# Designing a minibinder for the fibronectin type-III domain of pikachurin

How can a helical protein grip an exposed beta sheet? On the fibronectin type-III domain of human pikachurin, the site mixes oily and aromatic side chains with charged groups and accessible backbone. A binder must cover the nonpolar surface while compensating polar groups for the water they lose. Every structure and outcome described here is computed, not measured.

Target sequence: PPLDIKLGALNCTAFSIQWKMPRHPGSPILGYTVFYSEVGADKSLQEQLHSVPLSRDIPTTEEVIGDLKPGTEYRVSIAAYSQAGKGRLSSPRHVTTLSQ

Starting minibinder, 93 residues: DMAELFKALEKVAKEPGARPYRDGIFTVMFALNLGRKLDLSKYSVSNLRQMERALRYVLRNKRKKFSKKQIKRMEKLFREVRRELRRREAAAQ

The predicted pose of the binder on its target:
């Protein structure tokens, strides 16, 4: 799984996520998908996705997830994808967007 | 172009009915992003099968969400994935 995951509320409608790529994961990383949902919502119906294809230069290790509800707690996980398949999903972490 | 295709694939992956195909759809998206660097011989059989199932699902059920050019790109990848899987089966004999 991606390493050293850091979440932070950025503003009332966004949070940021930082991570490190797995070190030499056996197969080259092709991209990442961030999975997030509102705490308390039906995860199967409300889970949101943000895909981060890897650029050819430097692995992307930071993203901003916007268009969120203010003052709302989100459960967030991330997985790396390689030619071997989906890597392990990170343990879920929580972040709460700021109140207005 | 490719950003529009990725956006459309991501939207399909969010649908509840697409849940069994999500990992395959993401793998397809990332494979398409590689472009000329794509080398299916480096993919695991399991990953190739996930790609095959996802491509079959999208091409059978979600064509209206994509342009003709996007469909052609996915059909090409579908044929390549199936060809590689058959090569692997023959090599296993």
């Amino acid at each position: 799984p991606p390493l050293d995951i850091k979440l932070g509320a950025l503003n009332c409608t966004a949070f940021s996520i930082q991570w490190k790529m797995p070190r030499h994961p056996g197969s080259p990383i092709l991209g990442y998908t961030v999975f997030y949902s509102e705490v308390g919502a039906d995860k199967s119906l409300q889970e949101q996705l943000h895909s981060v294809p890897l650029s050819r230069d430097i692995p992307t290790t930071e993203e901003v997830i916007g268009d969120l509800k203010p003052g709302t707690e989100y459960r967030v996980s991330i997985a790396a994808y390689s030619q071997a398949g989906k890597g392990r999903l990170s343990s879920p972490r929580h972040v709460t967007t700021l109140s207005q | 172009d490719m950003a529009e295709l990725f956006k459309a694939l991501e939207k399909v992956a969010k649908e509840p009915g697409a849940r069994p195909y999500r990992d395959g759809i993401f793998t397809v998206m990332f494979a398409l992003n590689l472009g000329r660097k794509l080398d299916l011989s480096k993919y695991s059989v399991s990953n190739l099968r996930q790609m095959e199932r996802a491509l079959r699902y999208v091409l059978r059920n979600k064509r209206k969400k994509f342009s003709k050019k996007q469909i052609k790109r996915m059909e090409k990848l579908f044929r390549e994935v199936r060809r590689e899987l058959r090569r692997r089966e023959a090599a296993a004999q």

Initially, the binder's second helix lays Phe26 and Phe30 across the sheet. Its first helix runs beside target Leu49 and Ser51, while a loop and the third helix meet the target loop around Gln83. Below, target residues are always labelled as such; all others belong to the binder. Each variant is made from, and compared with, the current lead, meaning the best design so far.

## Asp23Gln

What happens when an acid on the second helix becomes a longer, neutral amide?

Result: The variant ranks worse and is dropped. Asp23 forms a hydrogen bond with target Tyr81 and a salt bridge with target Lys86. Glutamine cannot supply that charge, a plausible cause, although the variant cannot be placed reliably on the target.

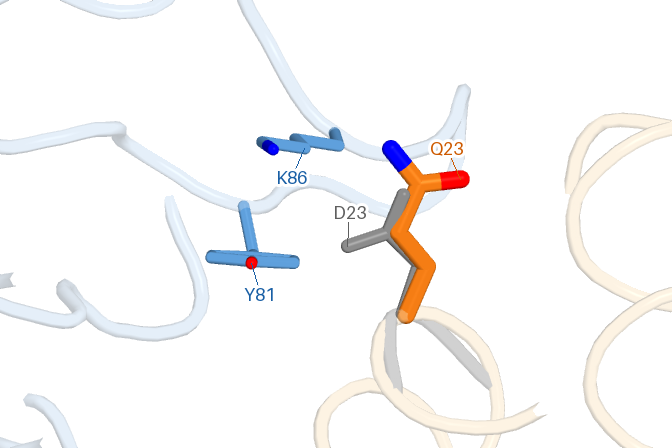
Asp23Gln overlaid on the earlier pose near target Tyr81 and Lys86, with the old side chain gray, the new one orange and target residues blue. The close-ups each come from a single predicted structure, whose polar contacts are dashed; a bond that most other predictions lack is treated as absent in the text.

## Glu10Thr

How does threonine fare in place of this first-helix glutamate?

Result: The modelled interaction gets weaker, so Glu10 stays. Glutamate rests against target Leu49 and hydrogen-bonds to both the side chain and backbone of target Ser51. Threonine may be too short to do likewise, but its binding geometry is uncertain.

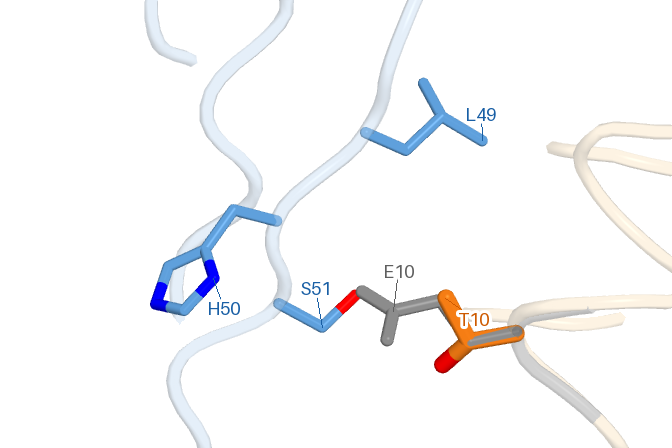
Glu10Thr overlaid on the earlier pose, with target Leu49, His50 and Ser51.

## Lys14Asn/Tyr43Trp

What follows from an amide on the first helix and a larger ring in the loop?

Result: This pair ranks better and becomes the current lead. Where Lys14 lay against target Leu49, Asn14 hydrogen-bonds to that residue's backbone. Trp43 covers target Leu30 and Gln83, as tyrosine did. Either the new bond or the broader ring could be responsible.

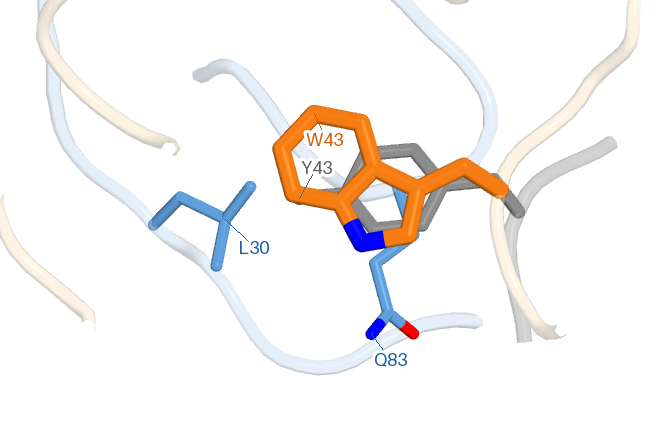
Tyr43Trp beside target Leu30 and Gln83.

## Phe26Ile

Does the middle of the sheet prefer an aromatic ring or a branched aliphatic chain here?

Result: Isoleucine ranks far better and is carried forward. It keeps the contacts with target Thr33, Leu49 and Tyr81, gives up target Ser51 and regains target Phe35. Its compact shape may seat the helix more comfortably. Elsewhere, Phe6 reaches target Ser51, while Asn33 loses its bond to the backbone of target Leu54.

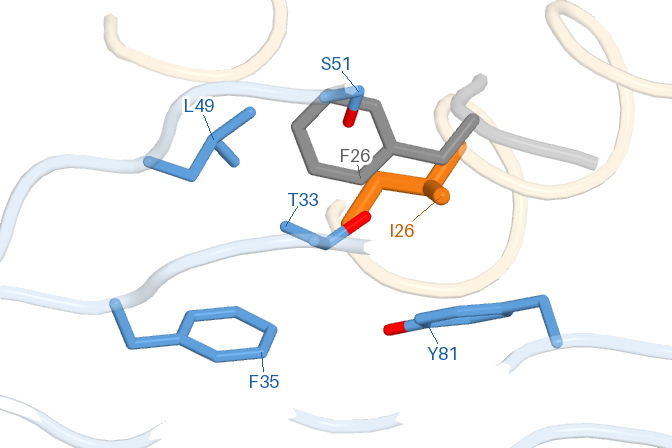
Phe26Ile among target Thr33, Phe35, Leu49, Ser51 and Tyr81.

## Asn47Val

What if an amide on the third helix turns nonpolar?

Result: The ranking is about the same, and the current lead stands. Asn47 hydrogen-bonds to the backbone of target Ser82 and Gln83, whereas valine leans on target Ala84. That contact and a new bond from the Lys42 backbone to target Gln83 may offset the losses.

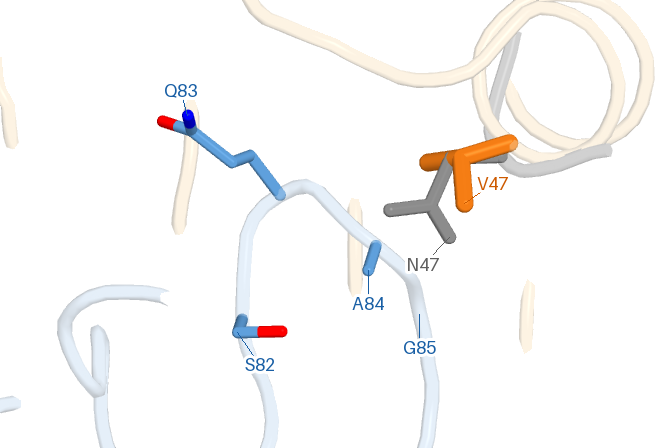
Asn47Val beside target Ser82, Gln83, Ala84 and Gly85.

## Phe30Arg/Ser44Val

How does the site respond to a charge over the sheet and valine in the loop?

Result: The modelled interaction gets much weaker, and neither mutation is kept. Phe30 spans a broad patch including target Leu30, Gly31, Pro53 and Tyr81, while Ser44 bonds to the backbone of target Gln83 and Ala84. Burying arginine is probably costly, but no dependable arrangement emerges, and valine may contribute.

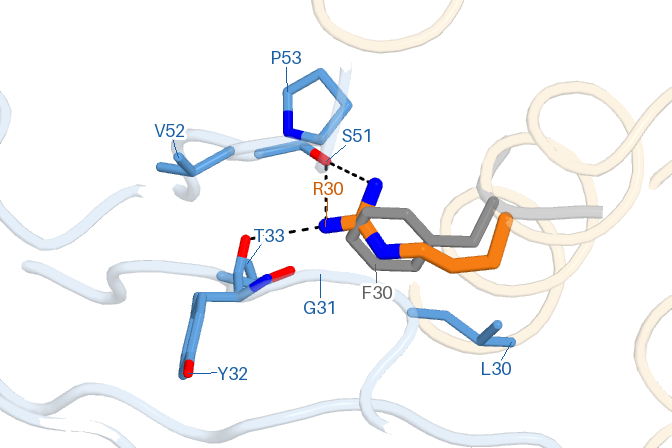
Phe30Arg with target Leu30 through Thr33 and Ser51 through Pro53.

## Phe30His/Leu34Asp/Lys37Glu

What comes of two polar residues on the second helix and a charge reversal just beyond it?

Result: The variant ranks far worse and is discarded. His30 retains target Leu30, Gly31 and Tyr81 but loses the rest of the patch. Asp34 only grazes target Leu30, which leucine covered. Glu37 removes a like-charge pairing with target Arg56 yet finds no lasting partner. Reduced nonpolar coverage is a likely explanation.

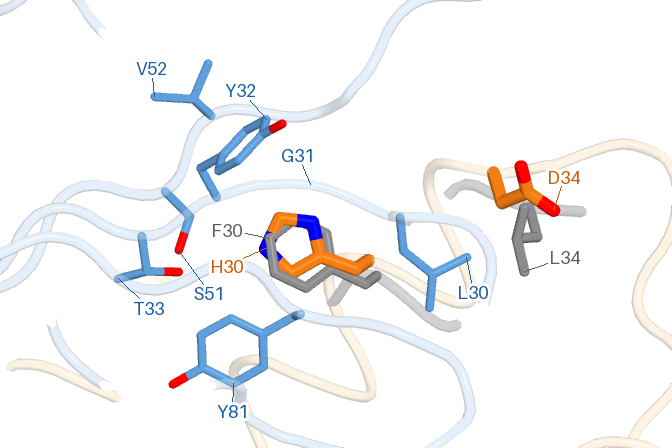
Phe30His/Leu34Asp near target Leu30, Gly31, Ser51 and Tyr81.

## Glu10Gln/Ile26Leu

Do two conservative substitutions make a difference?

Result: Together they rank far worse, leaving the current lead in place. Gln10 keeps the bond to the backbone of target Ser51, but Leu26 loses target Phe35, and Phe6 comes away from target Ser51 and Pro53. Altered branching may disturb the fit, though the missing charge could also matter.

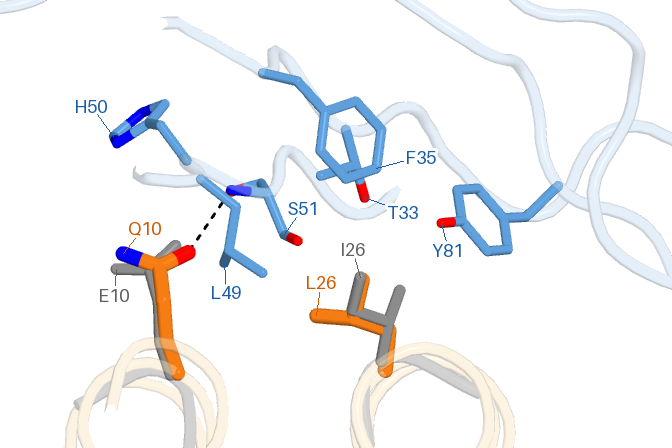
Glu10Gln/Ile26Leu with target Thr33, Phe35, Leu49, His50, Ser51 and Tyr81.

## Ala13Leu/Ile26Leu

What if leucine at position 26 comes with extra bulk on the first helix?

Result: A much weaker modelled interaction rules this pair out. Leu13 makes fuller contact with target Leu49 than alanine did, but Leu26 loses both target Phe35 and Leu49. Suspicion falls on the mutation shared with the previous variant, although Ile26Leu is not tested alone.

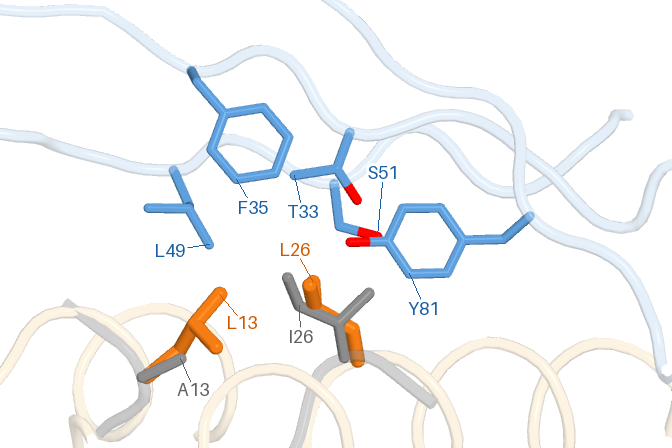
Ala13Leu/Ile26Leu near target Thr33, Phe35, Leu49, Ser51 and Tyr81.

## Ile26Val/Trp43Thr

How do smaller branched residues perform over the sheet and in the loop?

Result: They rank worse and are not retained. Val26 holds target Leu49 and Tyr81 but no longer reaches target Thr33 or Phe35. Thr43 trades tryptophan's packing for a bond to the backbone of target Gln83. Asp23 also loses its bond to target Tyr81. Either smaller side chain may leave too much surface uncovered.

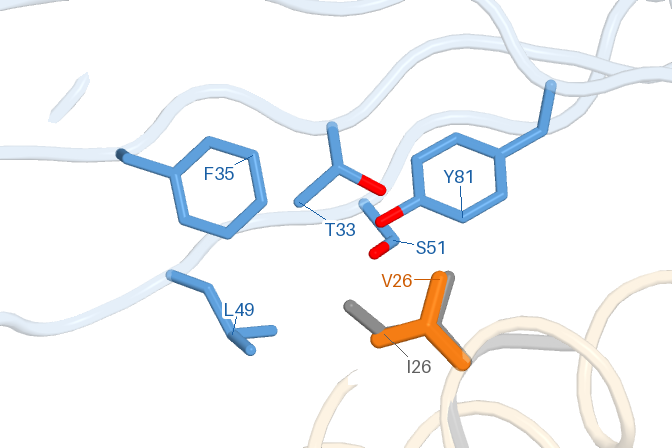
Ile26Val among target Thr33, Phe35, Leu49, Ser51 and Tyr81.

## Met29Gln

What does an amide do in place of this second-helix methionine?

Result: The modelled interaction is essentially unchanged, so Met29 remains. Methionine merely brushes target Ser51, while glutamine hydrogen-bonds to it. The new bond may only repay the cost of displacing water.

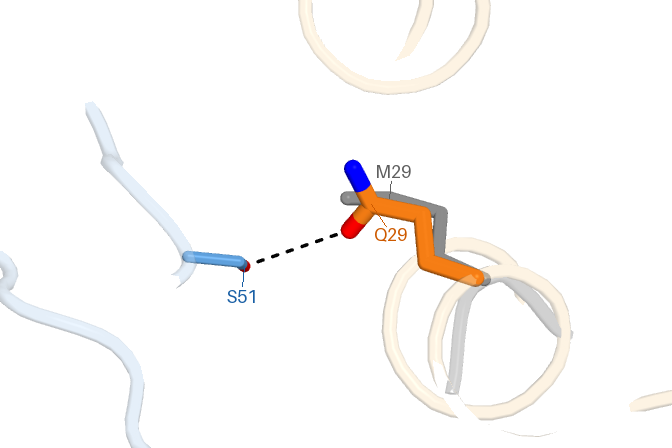
Met29Gln next to target Ser51.

## Lys42Glu

Does reversing a charge in the loop matter?

Result: The variant ranks about level with the current lead and is not adopted. Glu42 hydrogen-bonds to target Gln83, which lysine hardly reaches. Competition from water may again limit the bond's value.

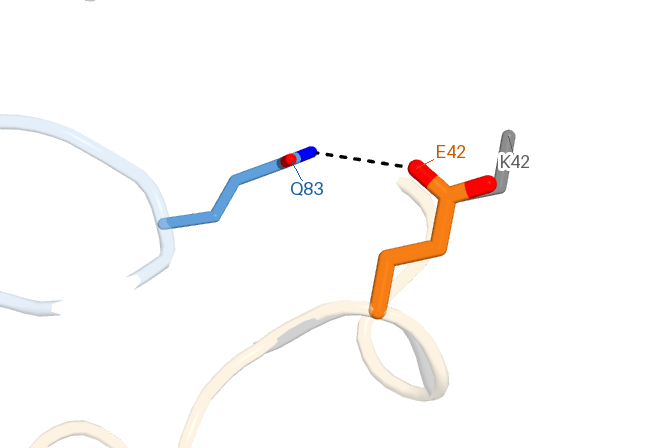
Lys42Glu next to target Gln83.

## Asn14Met/Arg22Asn/Ser44Asn

What happens when three polar positions across the interface change at once?

Result: This combination ranks far worse and is set aside. Met14 still touches target Gln48 but loses the bond to the backbone of target Leu49. Asn22 gives up arginine's salt bridge with target Glu47 and its contacts with target Phe35 and Leu49. Asn44 keeps the backbone pairing with target Gln83 but loses the bond to target Ala84. Any of these losses could contribute.

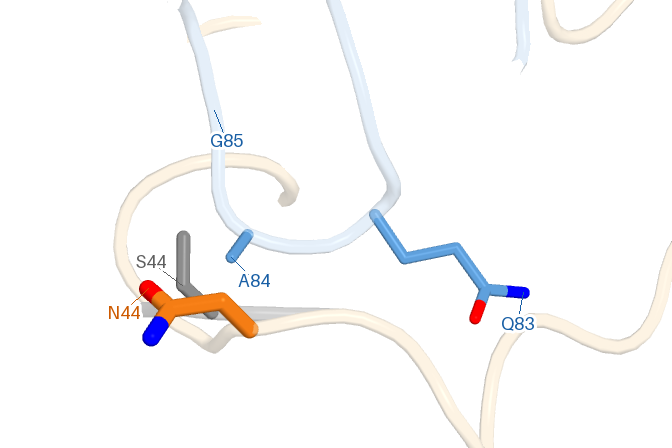
Ser44Asn beside target Gln83, Ala84 and Gly85.

## Lys7Arg/Lys37Arg/Asn47Val

How does Val47 fare alongside two lysine-to-arginine mutations?

Result: The modelled interaction gets stronger, and all three mutations enter the current lead. On the first helix, Arg7 bonds to the backbone of target Ser51, where lysine had no stable contact. Arg37, like lysine, lies against target Arg56 despite their like charges. Val47 again exchanges hydrogen bonds for contact with target Ala84. Since that mutation alone makes little difference, the arginines probably contribute, with Arg7 offering the more visible explanation.

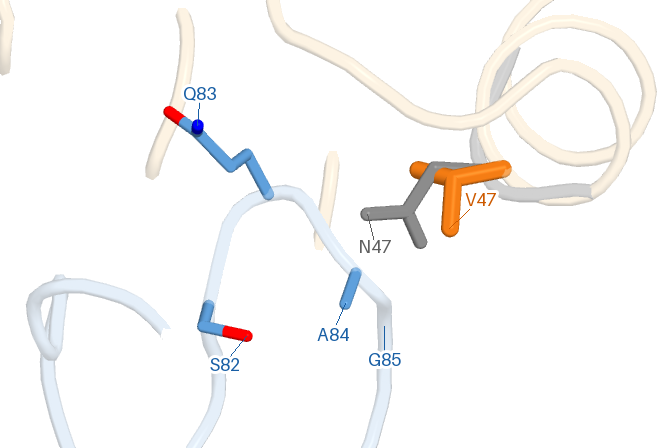
Asn47Val with target Ser82, Gln83, Ala84 and Gly85.

## Phe6Met/Pro16Ile

What is the effect of replacing a ring on each of the first two helices?

Result: The pair ranks worse, so both rings stay. Met6 touches target Pro53 but loses phenylalanine's contact with target Ser51. Ile16 lacks even proline's faint contact with target Leu45, and nearby Arg19 loses bonds to the backbone of target Ser44 and Glu47. Proline may help position the start of its helix, though the two effects cannot be separated.

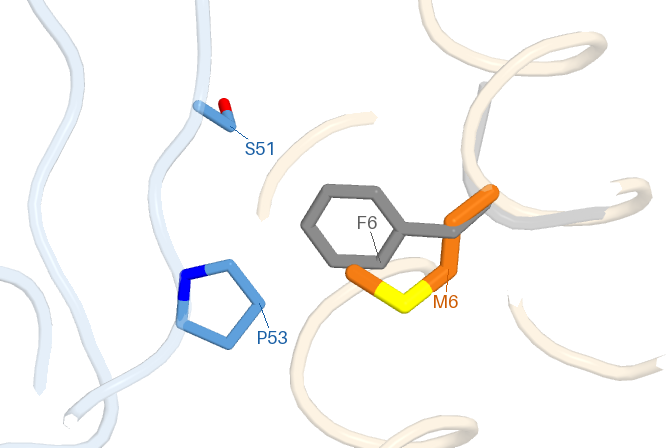
Phe6Met beside target Ser51 and Pro53.

## Asp23Phe

How does an aromatic ring compare with the acid at position 23?

Result: With phenylalanine, the modelled interaction gets weaker, and Asp23 is kept. The ring lies against target Phe35 and Lys86 but forfeits the salt bridge and the hydrogen bond to target Tyr81. As glutamine also ranks worse, the short, charged side chain appears to suit this spot.

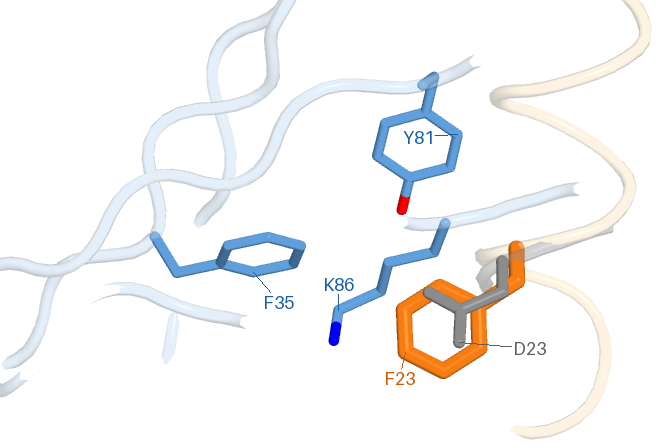
Asp23Phe among target Phe35, Tyr81 and Lys86.

## What this target wants from a binder

The best design overall carries Lys7Arg/Lys14Asn/Phe26Ile/Lys37Arg/Tyr43Trp/Asn47Val. It ranks far better than the start, and its interface is predicted with confidence.

Final sequence: DMAELFRALEKVANEPGARPYRDGIITVMFALNLGRRLDLSKWSVSVLRQMERALRYVLRNKRKKFSKKQIKRMEKLFREVRRELRRREAAAQ

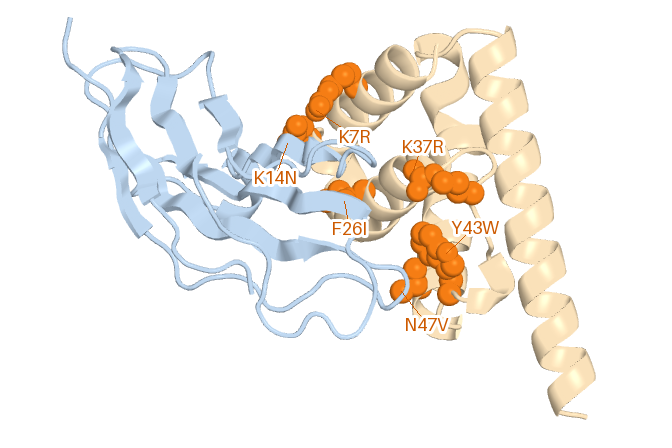
The final complex, with the target pale blue, the binder pale orange and side chains that differ from the start as orange spheres.

The predictions favor a closely fitted nonpolar centre. The clearest evidence is for isoleucine at position 26, against target Thr33, Phe35, Leu49 and Tyr81. Beside it, Phe30 covers a broad patch, while Leu34 and Trp43 meet target Leu30, although support for these three comes from combined mutations.

Around that centre, they favor polar groups with suitable reach and charge: Asp23 for target Tyr81 and Lys86, Glu10 for target Ser51, and probably Arg22 for target Glu47. The best design also bonds to exposed target backbone through Arg7, Asn14, Arg19 and the backbone of Ser44. Positions 29, 42 and 47 tolerate the alternatives tried.

The predictions argue against removing the acids at positions 10 and 23. Less directly, they disfavor leucine or valine at 26, polar residues at 30 and 34, and replacing Phe6 and Pro16 together. An added hydrogen bond does not by itself ensure stronger predicted binding.